Reshaping a nanobody against a Methanoregula regulator

The target was a putative transcriptional regulator from Methanoregula, or possibly one domain of it: MIEKTIHLFTDKEEEFINLLVRIGTKQTIAKTLVLFARLKTATSYDIEHGADLRQPEVSVAVKYLERKGWIENRESVTPNKGRPIKIWTLKVPFKNILDAISREKQGELKARIEMIGKVRNFA

The starting binder was this nanobody: QVQLQESGGGLVQPGGSLRLSCAASGFTEAIKTMGWFRQAPGKEREFVAASRLFDGSTNYADSVKGRFTISTDNAKNTVYLQMNSLNSGDTAVYYCAALVFLYHNLGRPELYDYWGQGTQVTVSS

The two are predicted to dock like this:
Amino acid sequence: MIEKTIHLFTDKEEEFINLLVRIGTKQTIAKTLVLFARLKTATSYDIEHGADLRQPEVSVAVKYLERKGWIENRESVTPNKGRPIKIWTLKVPFKNILDAISREKQGELKARIEMIGKVRNFA
Amino acid sequence: QVQLQESGGGLVQPGGSLRLSCAASGFTEAIKTMGWFRQAPGKEREFVAASRLFDGSTNYADSVKGRFTISTDNAKNTVYLQMNSLNSGDTAVYYCAALVFLYHNLGRPELYDYWGQGTQVTVSS
């Protein structure tokens, strides 16, 4: 089935995605996270078309988010599709995910500042 | 699994109004779009209106634009169809439908994943 990409993100959401990327979050992850904040649930199709990602990128993104414990798989059977489909949903509140990202990025910055200090004090 | 239940159908005079409701239950978090289709005797099921739940954007069939209004109450997982200025061409069984995927074209009935049992709307008989 050939479907056009849905232009999902608002200007504010695009700005937020860009901010996440600027602080070190991979763009595919940032787009996928904001999609879940908007939709609460998503299939691989939703992520591909709503976040404008290719399926290999989608696969990598969902595996990463699952490993972080931020999303979980919920299978659903649609009467007209035959096979169960995978539907991912947020496992924790989105705010908690943002807090986790913030702590991780602050820790990375602190470590870099400490390393710079060691460089300065070498002599 | 999602279940859809329509209500609000009935008999109405030409020029009259009717409001249909559709309540969704089950795994409603998966629903991306809710819509209305209708089927008159001897005809194929045709698109009437749809609304995407995440932003409230709407699509209408040309034959109902300006007369019908789709709306949603996300807290109740309910979609409504306000039908005004009804005429005999609007007589049909009206079906509520739900999509669990994000599709651009909402007017294709084969894409919809869940369907209600339908509610009869009859204009002047």

The site spanned the target's helical residues Arg38, Leu39, Tyr45 and Asp46, a strand surface bearing Arg74, Ile85 and Ile87, and nearby loops. Numbering here runs sequentially along each chain, with no antibody scheme. At the outset, the binder's CDR1 loop laid Phe27 against target Arg74 and Ile87, while its Lys32 hydrogen-bonded to target Thr41 and formed a salt bridge with Asp46. From CDR2, Phe54 met the target's Leu8, Arg38 and Leu39, and CDR3 residues 101 to 103 gathered around its Tyr45 and Asp46. Every structure and every change in binding came from computation, not experiment.

The first round put arginine in place of the binder's His104 and proline in place of Asn105, and the design ranked higher. The histidine had only grazed the target, whereas the longer arginine lay against target Tyr45, despite the like charge of Lys81 nearby. The proline, which may have stiffened CDR3, just brushed target Met1. The pose shifted, bringing binder Val100 onto target Ile85 and Ile87 and breaking Lys32's salt bridge. Both swaps were carried forward.

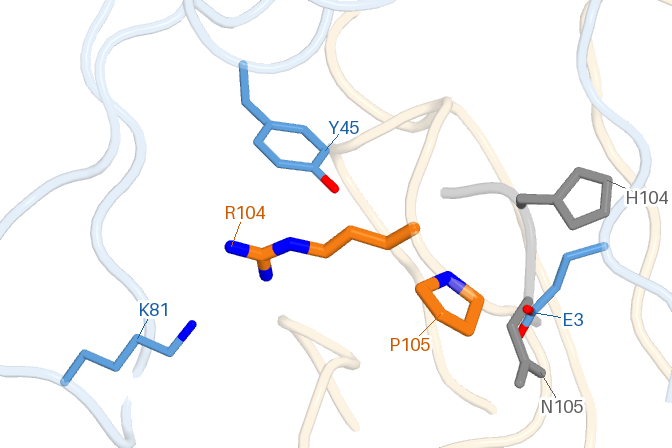
Arginine for His104 and proline for Asn105 near target Glu3, Tyr45 and Lys81, with the old binder laid onto the new pose, old side chains gray, new ones orange and target residues blue. Only one of the repeated predictions is pictured each time, with dashes for its possible hydrogen bonds; only those that persist from model to model count as bonds in the text.

Round two tried serine in place of both Phe27 and Lys32, phenylalanine in place of Leu102 and threonine in place of Tyr103. It ranked far lower than the best design so far, and no reliable pose emerged. Tyr103 had been lying against the target's Ile6, Asp46, His49 and Gly50. Shrinking both it and Phe27 while losing the lysine that bonded to target Thr41 plausibly removed too much support.

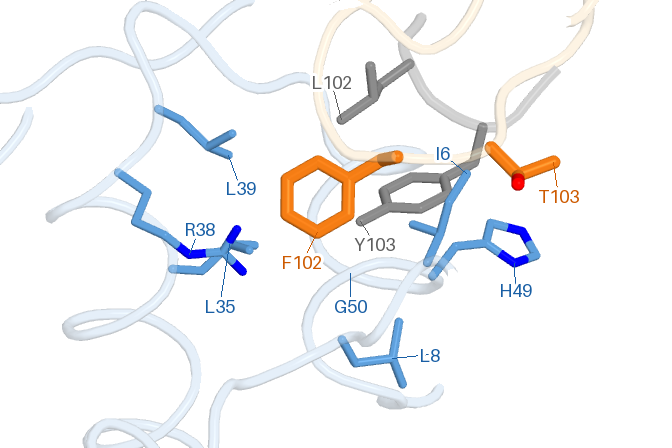
Threonine for Tyr103 and phenylalanine for Leu102, with target Ile6, Leu39, His49 and Gly50.

Next came methionine in place of Phe27, glycine in place of Glu29, leucine in place of Phe101 and alanine in place of Leu106. Computed binding fell sharply, and the binder could not be placed with confidence. The original side chains at 27, 101 and 106 had rested on target residues including Ile87, Tyr45 and Met1 respectively. Glycine may also have loosened the backbone that bonded to target Thr41.

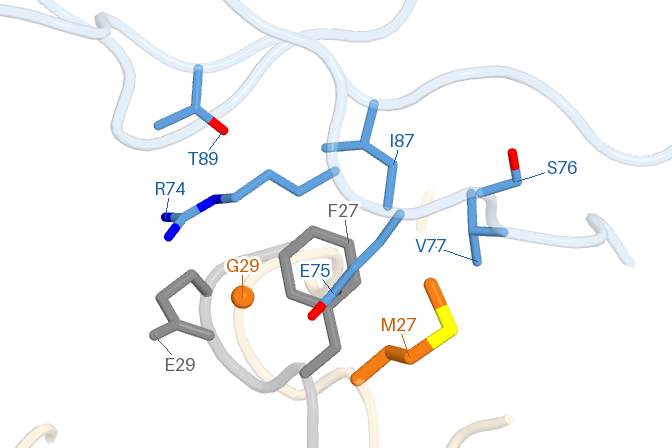
Methionine for Phe27 and glycine for Glu29, with target Arg74, Ser76 and Ile87.

Leucine in place of Phe27, with proline in place of Tyr114, was expected to hurt badly, leaving the pose uncertain. Tyr114 had hydrogen-bonded to target Ser76 and the backbone of Val77, and had lain along Val77 to Pro79. Proline offers neither that reach nor a hydroxyl, and leucine lacks the flat face of Phe27, so either swap could have been responsible.

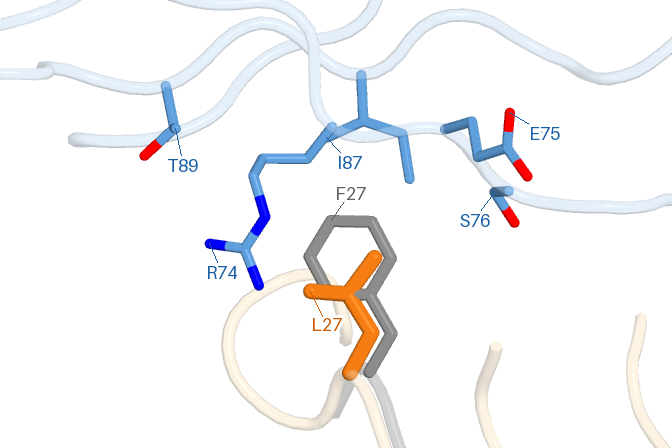
Leucine for Phe27, with target Arg74, Ser76 and Ile87.

In round five, tryptophan in place of Phe27 and serine in place of Phe54 ranked lower. The tryptophan kept the same target partners, Arg74, Ser76 and Ile87, although its neighbour Ala30 came off Ile87. Serine gave up Phe54's hold on target Ile6. Lost hydrophobic contact was a likely cost, and the bigger ring may have disturbed CDR1.

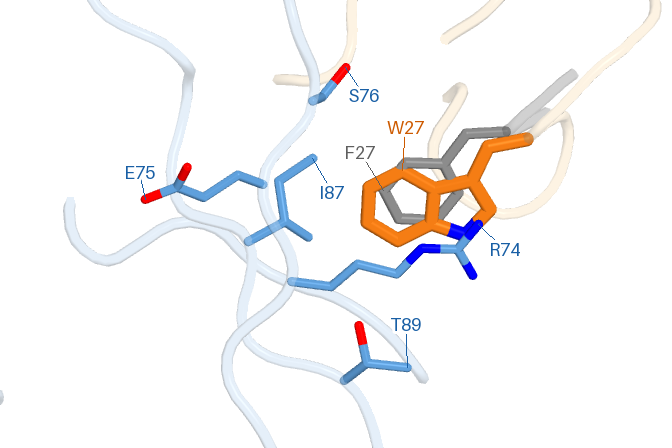
Tryptophan for Phe27, with target Arg74, Ser76 and Ile87.

With asparagine in place of Phe54 and aspartate in place of Tyr103, computed binding dropped steeply and no dependable pose remained. Both rings had touched target Ile6, which small polar groups would cover poorly. The aspartate would also have brought a negative charge toward the target's Asp46.

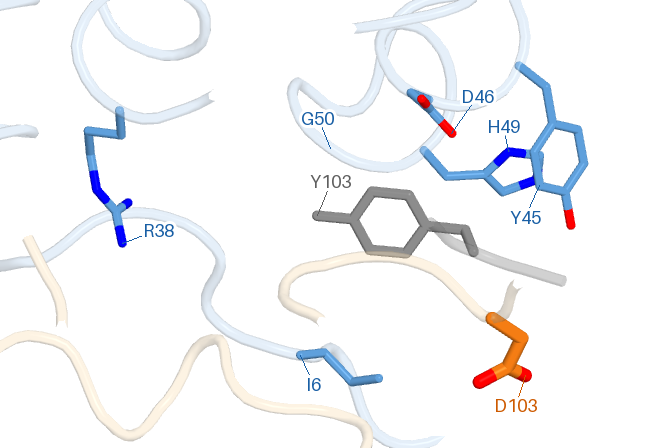
Aspartate for Tyr103, with target Ile6, Asp46, His49 and Gly50.

Tyrosine in place of Asn59 and serine in place of Gly107 left the ranking essentially unchanged. The tyrosine reached target Lys4, where asparagine had only skimmed the start of the chain, and serine grazed target Met1 as glycine had. This fringe seemed to offer little, and the design from round one remained the best so far.

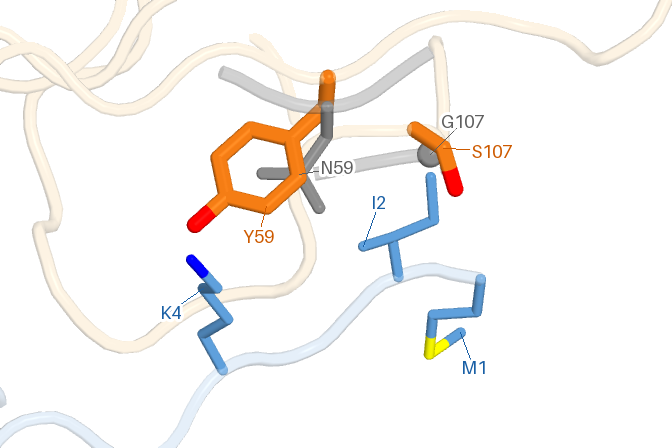
Tyrosine for Asn59 and serine for Gly107, with target Met1, Ile2 and Lys4.

Round eight put arginine in place of Leu53, serine in place of Phe101, phenylalanine in place of Tyr103 and asparagine in place of Asp113. Computed binding went up. Ser101 traded the ring's packing on target Thr43, Tyr45 and Ile85 for a hydrogen bond to Thr43. Phe103 kept the tyrosine's packing partners and added target Tyr45, perhaps taking over part of Phe101's job. Asn113 settled on target Val77, while position 53 still had no lasting contact. The binder's Tyr114 switched its hydrogen bonding to target Glu75, which Gln1 and Phe27 now also reached. No one swap could be credited, and all four were carried forward.

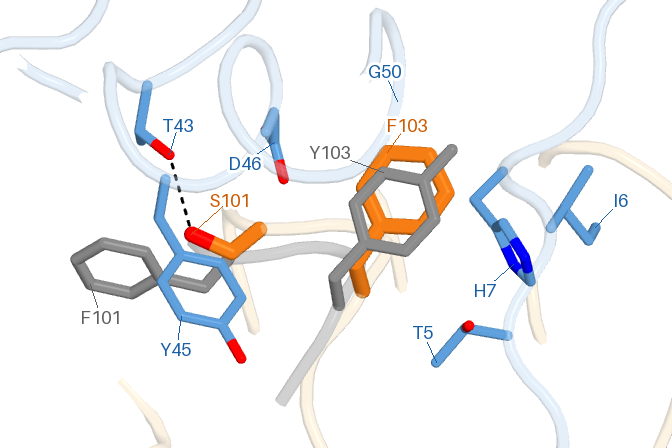
Phenylalanine for Tyr103 and serine for Phe101, with target Ile6, Thr43, Tyr45 and Asp46.

The following design had asparagine in place of both Ala30 and Phe103, glutamine in place of Lys32 and lysine in place of Asp55. It ranked much lower and had no trustworthy pose. Polar amides now stood where Ala30 had touched target Ile87 and Phe103 had covered the patch around target Ile6 and Tyr45, probably a poor match. Lys32's bonds to target Thr41 were also at risk.

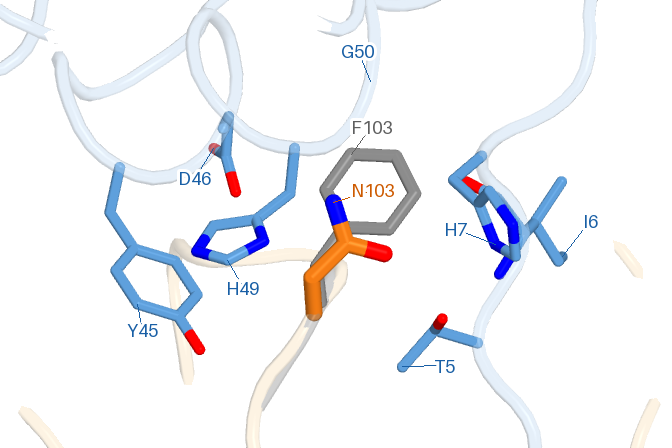
Asparagine for Phe103, with the variant laid onto the earlier design's pose near target Ile6, Tyr45, Asp46 and His49.

Tryptophan in place of Arg104 and histidine in place of Tyr114 sent computed binding far down. The tryptophan actually touched more of the target, adding Pro79 and Ile85 to Tyr45. Histidine, however, lost the bond to target Glu75 and scarcely reached Val77, and binder Ser101 switched its bond from target Thr43 to Asp46. The extra packing apparently could not offset these changes.

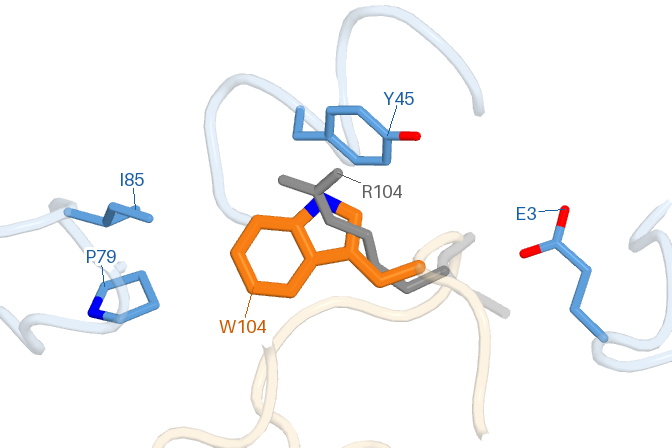
Tryptophan for Arg104, with target Tyr45, Pro79 and Ile85.

Round eleven combined valine in place of both Ala30 and Asn59, tyrosine in place of Phe103 and threonine in place of Tyr114. Together they were expected to hurt. Val30 stayed on target Ile87, but binder Phe27 came off it, suggesting crowding. Tyr103 no longer met target Tyr45, Thr114 lost hold of target Glu75 and Val77, and Val59 made no steady contact.

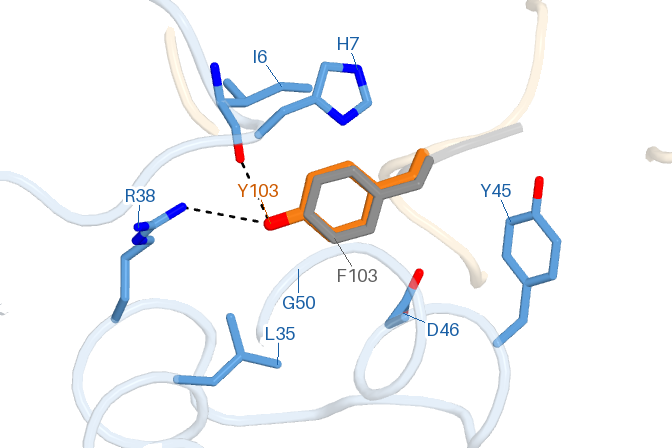
Tyrosine for Phe103, with target Ile6, Tyr45, Asp46 and Gly50.

Lysine in place of Glu29 and alanine in place of Arg52 also ranked lower. In the best design so far, Glu29 formed a salt bridge with target Arg74, and Arg52 with target Glu3. Both pairings vanished. The lysine found target Thr41 but set a positive charge near Arg74, which binder Phe27 no longer packed against. Poorer charge matching was the likely explanation.

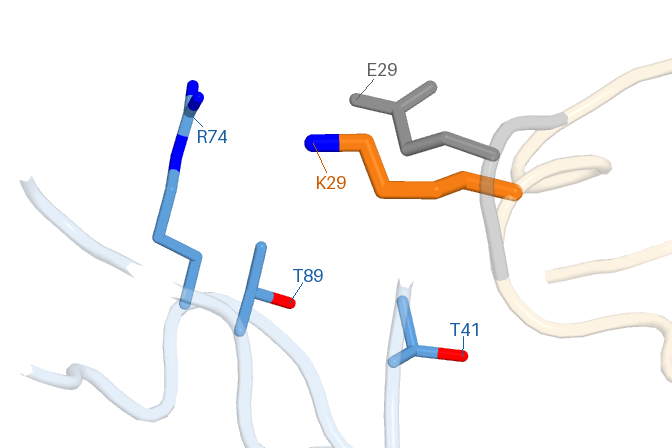
Lysine for Glu29, with target Thr41, Arg74 and Thr89.

When leucine went in place of Phe103 and phenylalanine in place of Tyr114, computed binding went down. Leucine held target Ile6 and His49 but let go of Tyr45, Asp46 and Gly50, as though too small to span the patch. Phe114 still lay on target Val77 but had no hydroxyl for Glu75. Binder Lys32 regained its salt bridge to target Asp46, evidently without making up the difference.

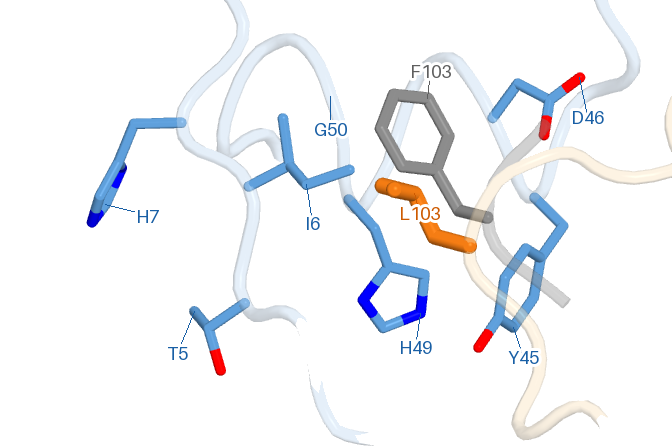
Leucine for Phe103, with target Ile6, Tyr45, Asp46, His49 and Gly50.

Round fourteen placed histidine in place of Phe27, aspartate in place of Phe54, proline in place of Ser57 and lysine in place of Ser101. It ranked far lower, with no convincing pose. Phe54 had rested on target Ile6, Arg38 and Leu39, a largely greasy surface likely to suit a carboxylate poorly. Position 27 became more polar, and a long lysine replaced the small serine bonded to target Thr43, so the cause could not be singled out.

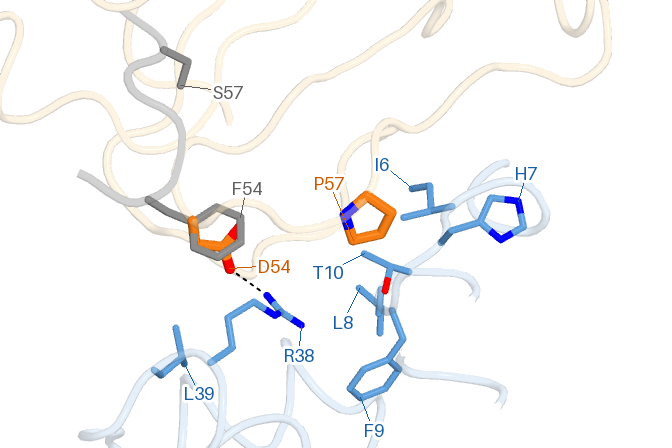
Aspartate for Phe54 and proline for Ser57, with target Ile6, Leu8, Arg38 and Leu39.

Arginine in place of Glu29, with leucine in place of Phe103, was expected to hurt a great deal. The charge reversal removed the salt bridge to target Arg74, leaving the arginine only brushing the target around Thr41. This time leucine retained just target Tyr45, and binder Tyr114 lost its bond to target Glu75. Again leucine covered less than the ring had.

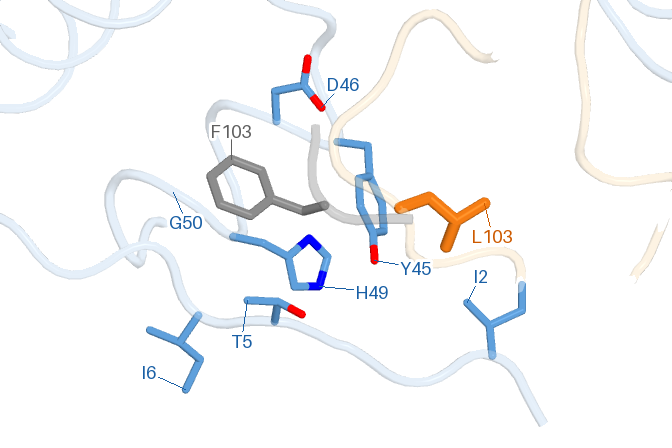
Leucine for Phe103, with target Ile6, Tyr45, Asp46 and His49.

Histidine in place of Ala30 and threonine in place of Ser101 lowered computed binding. Histidine sat on target Ile87, while binder Phe27 lost both Ile87 and Arg74, echoing the apparent crowding seen with valine. Threonine touched target Thr43 without the serine's hydrogen bond, and binder Tyr114 lost its bond to target Glu75.

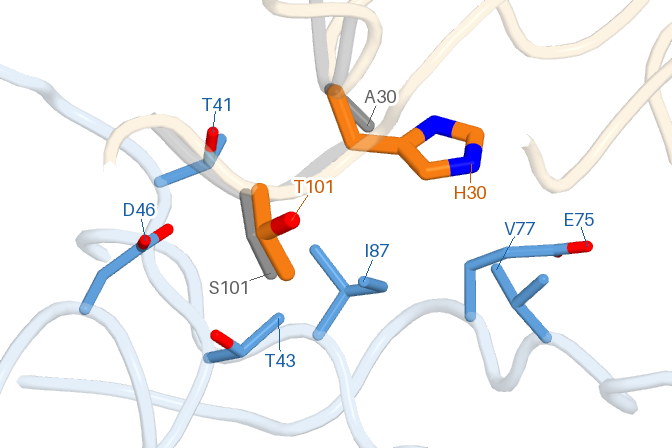
Histidine for Ala30 and threonine for Ser101, with target Thr43, Glu75 and Ile87.

Round seventeen put lysine in place of Pro109 and aspartate in place of Leu111, and it ranked higher. Neither position had steady contact with the target before or after, although the backbone of binder Phe103 gained a hydrogen bond to target Asp46. The contacts did not really explain the gain, which may have come through the shape of CDR3. Both swaps joined the best design so far.

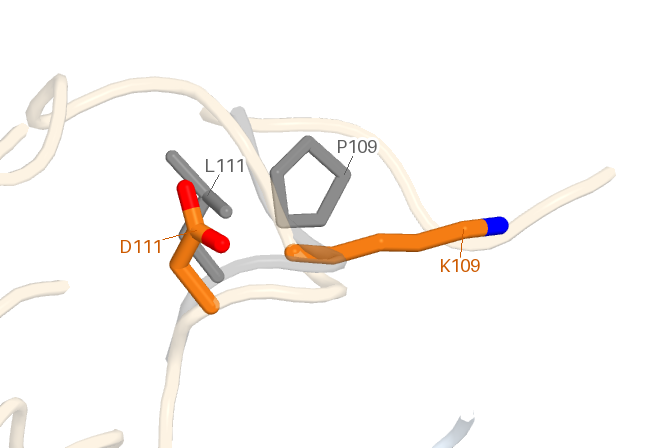
Lysine for Pro109 and aspartate for Leu111, with no target residue close enough to be drawn.

With glutamine in place of Phe27 and phenylalanine in place of Tyr114, the design ranked far lower. Glutamine hydrogen-bonded to target Glu75 and the backbone of Ser76 but abandoned Arg74 and Ile87. Phe114 lay along target Val77 to Pro79 without bonding to Glu75. The pose shifted, and the binder's Phe54 lost target Leu8 while its Phe103 lost the bond to Asp46. The new polar contacts seemed a poor exchange for what was given up.

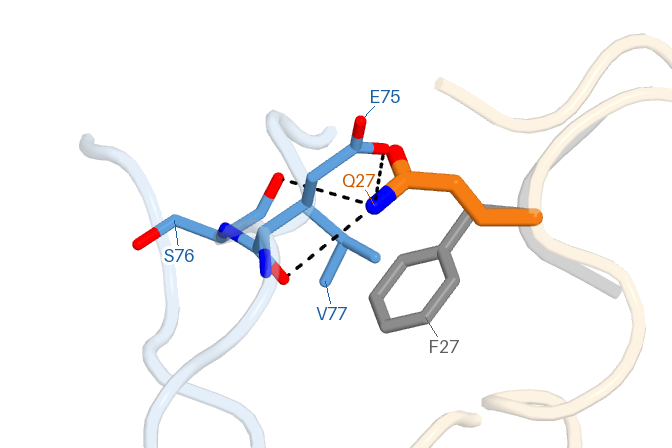
Glutamine for Phe27, with the old binder laid onto the new pose near target Glu75, Ser76 and Val77.

The best design overall was therefore the one from round seventeen: QVQLQESGGGLVQPGGSLRLSCAASGFTEAIKTMGWFRQAPGKEREFVAASRRFDGSTNYADSVKGRFTISTDNAKNTVYLQMNSLNSGDTAVYYCAALVSLFRPLGRKEDYNYWGQGTQVTVSS

It carried the swaps from rounds one, eight and seventeen and ranked far higher than the start, with a moderately confident predicted interface.

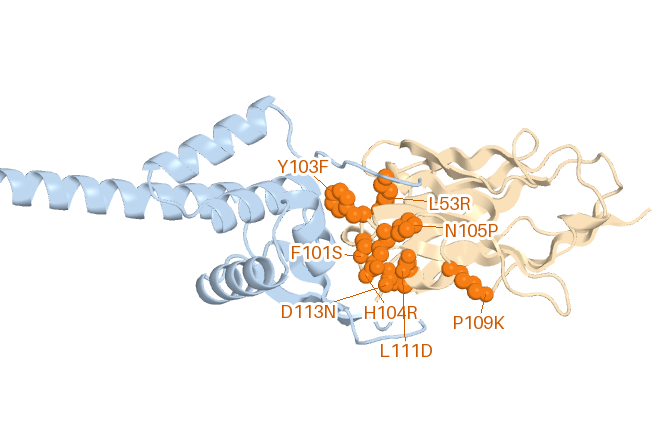
The whole final complex, with the target pale blue, the binder pale orange and side chains that differ from the start as orange spheres.

Since swaps always came in groups, the lessons for single positions are inferences. For this target, the predictions favored an aromatic framework on the binder: phenylalanine at 27 against target Arg74 and Ile87, at 54 against Leu8, Arg38 and Leu39, and at 103 across Ile6, Tyr45, Asp46, His49 and Gly50, where tyrosine had also served. At 114 they favored tyrosine, with its ring on target Val77 and a hydrogen bond to Glu75.

Around those rings, the preferred binder had a small alanine at 30, lysine at 32 for target Thr41, serine at 101 for Thr43, arginine at 104 on Tyr45, and backbone bonds from 102 and 103 to Asp46. The predictions argued against shrinking those rings or making them more polar, adding bulk at 30, and putting a positive charge at 29 near target Arg74. Extra contacts alone did not ensure a higher rank, and CDR3 positions away from the target were worth attention too.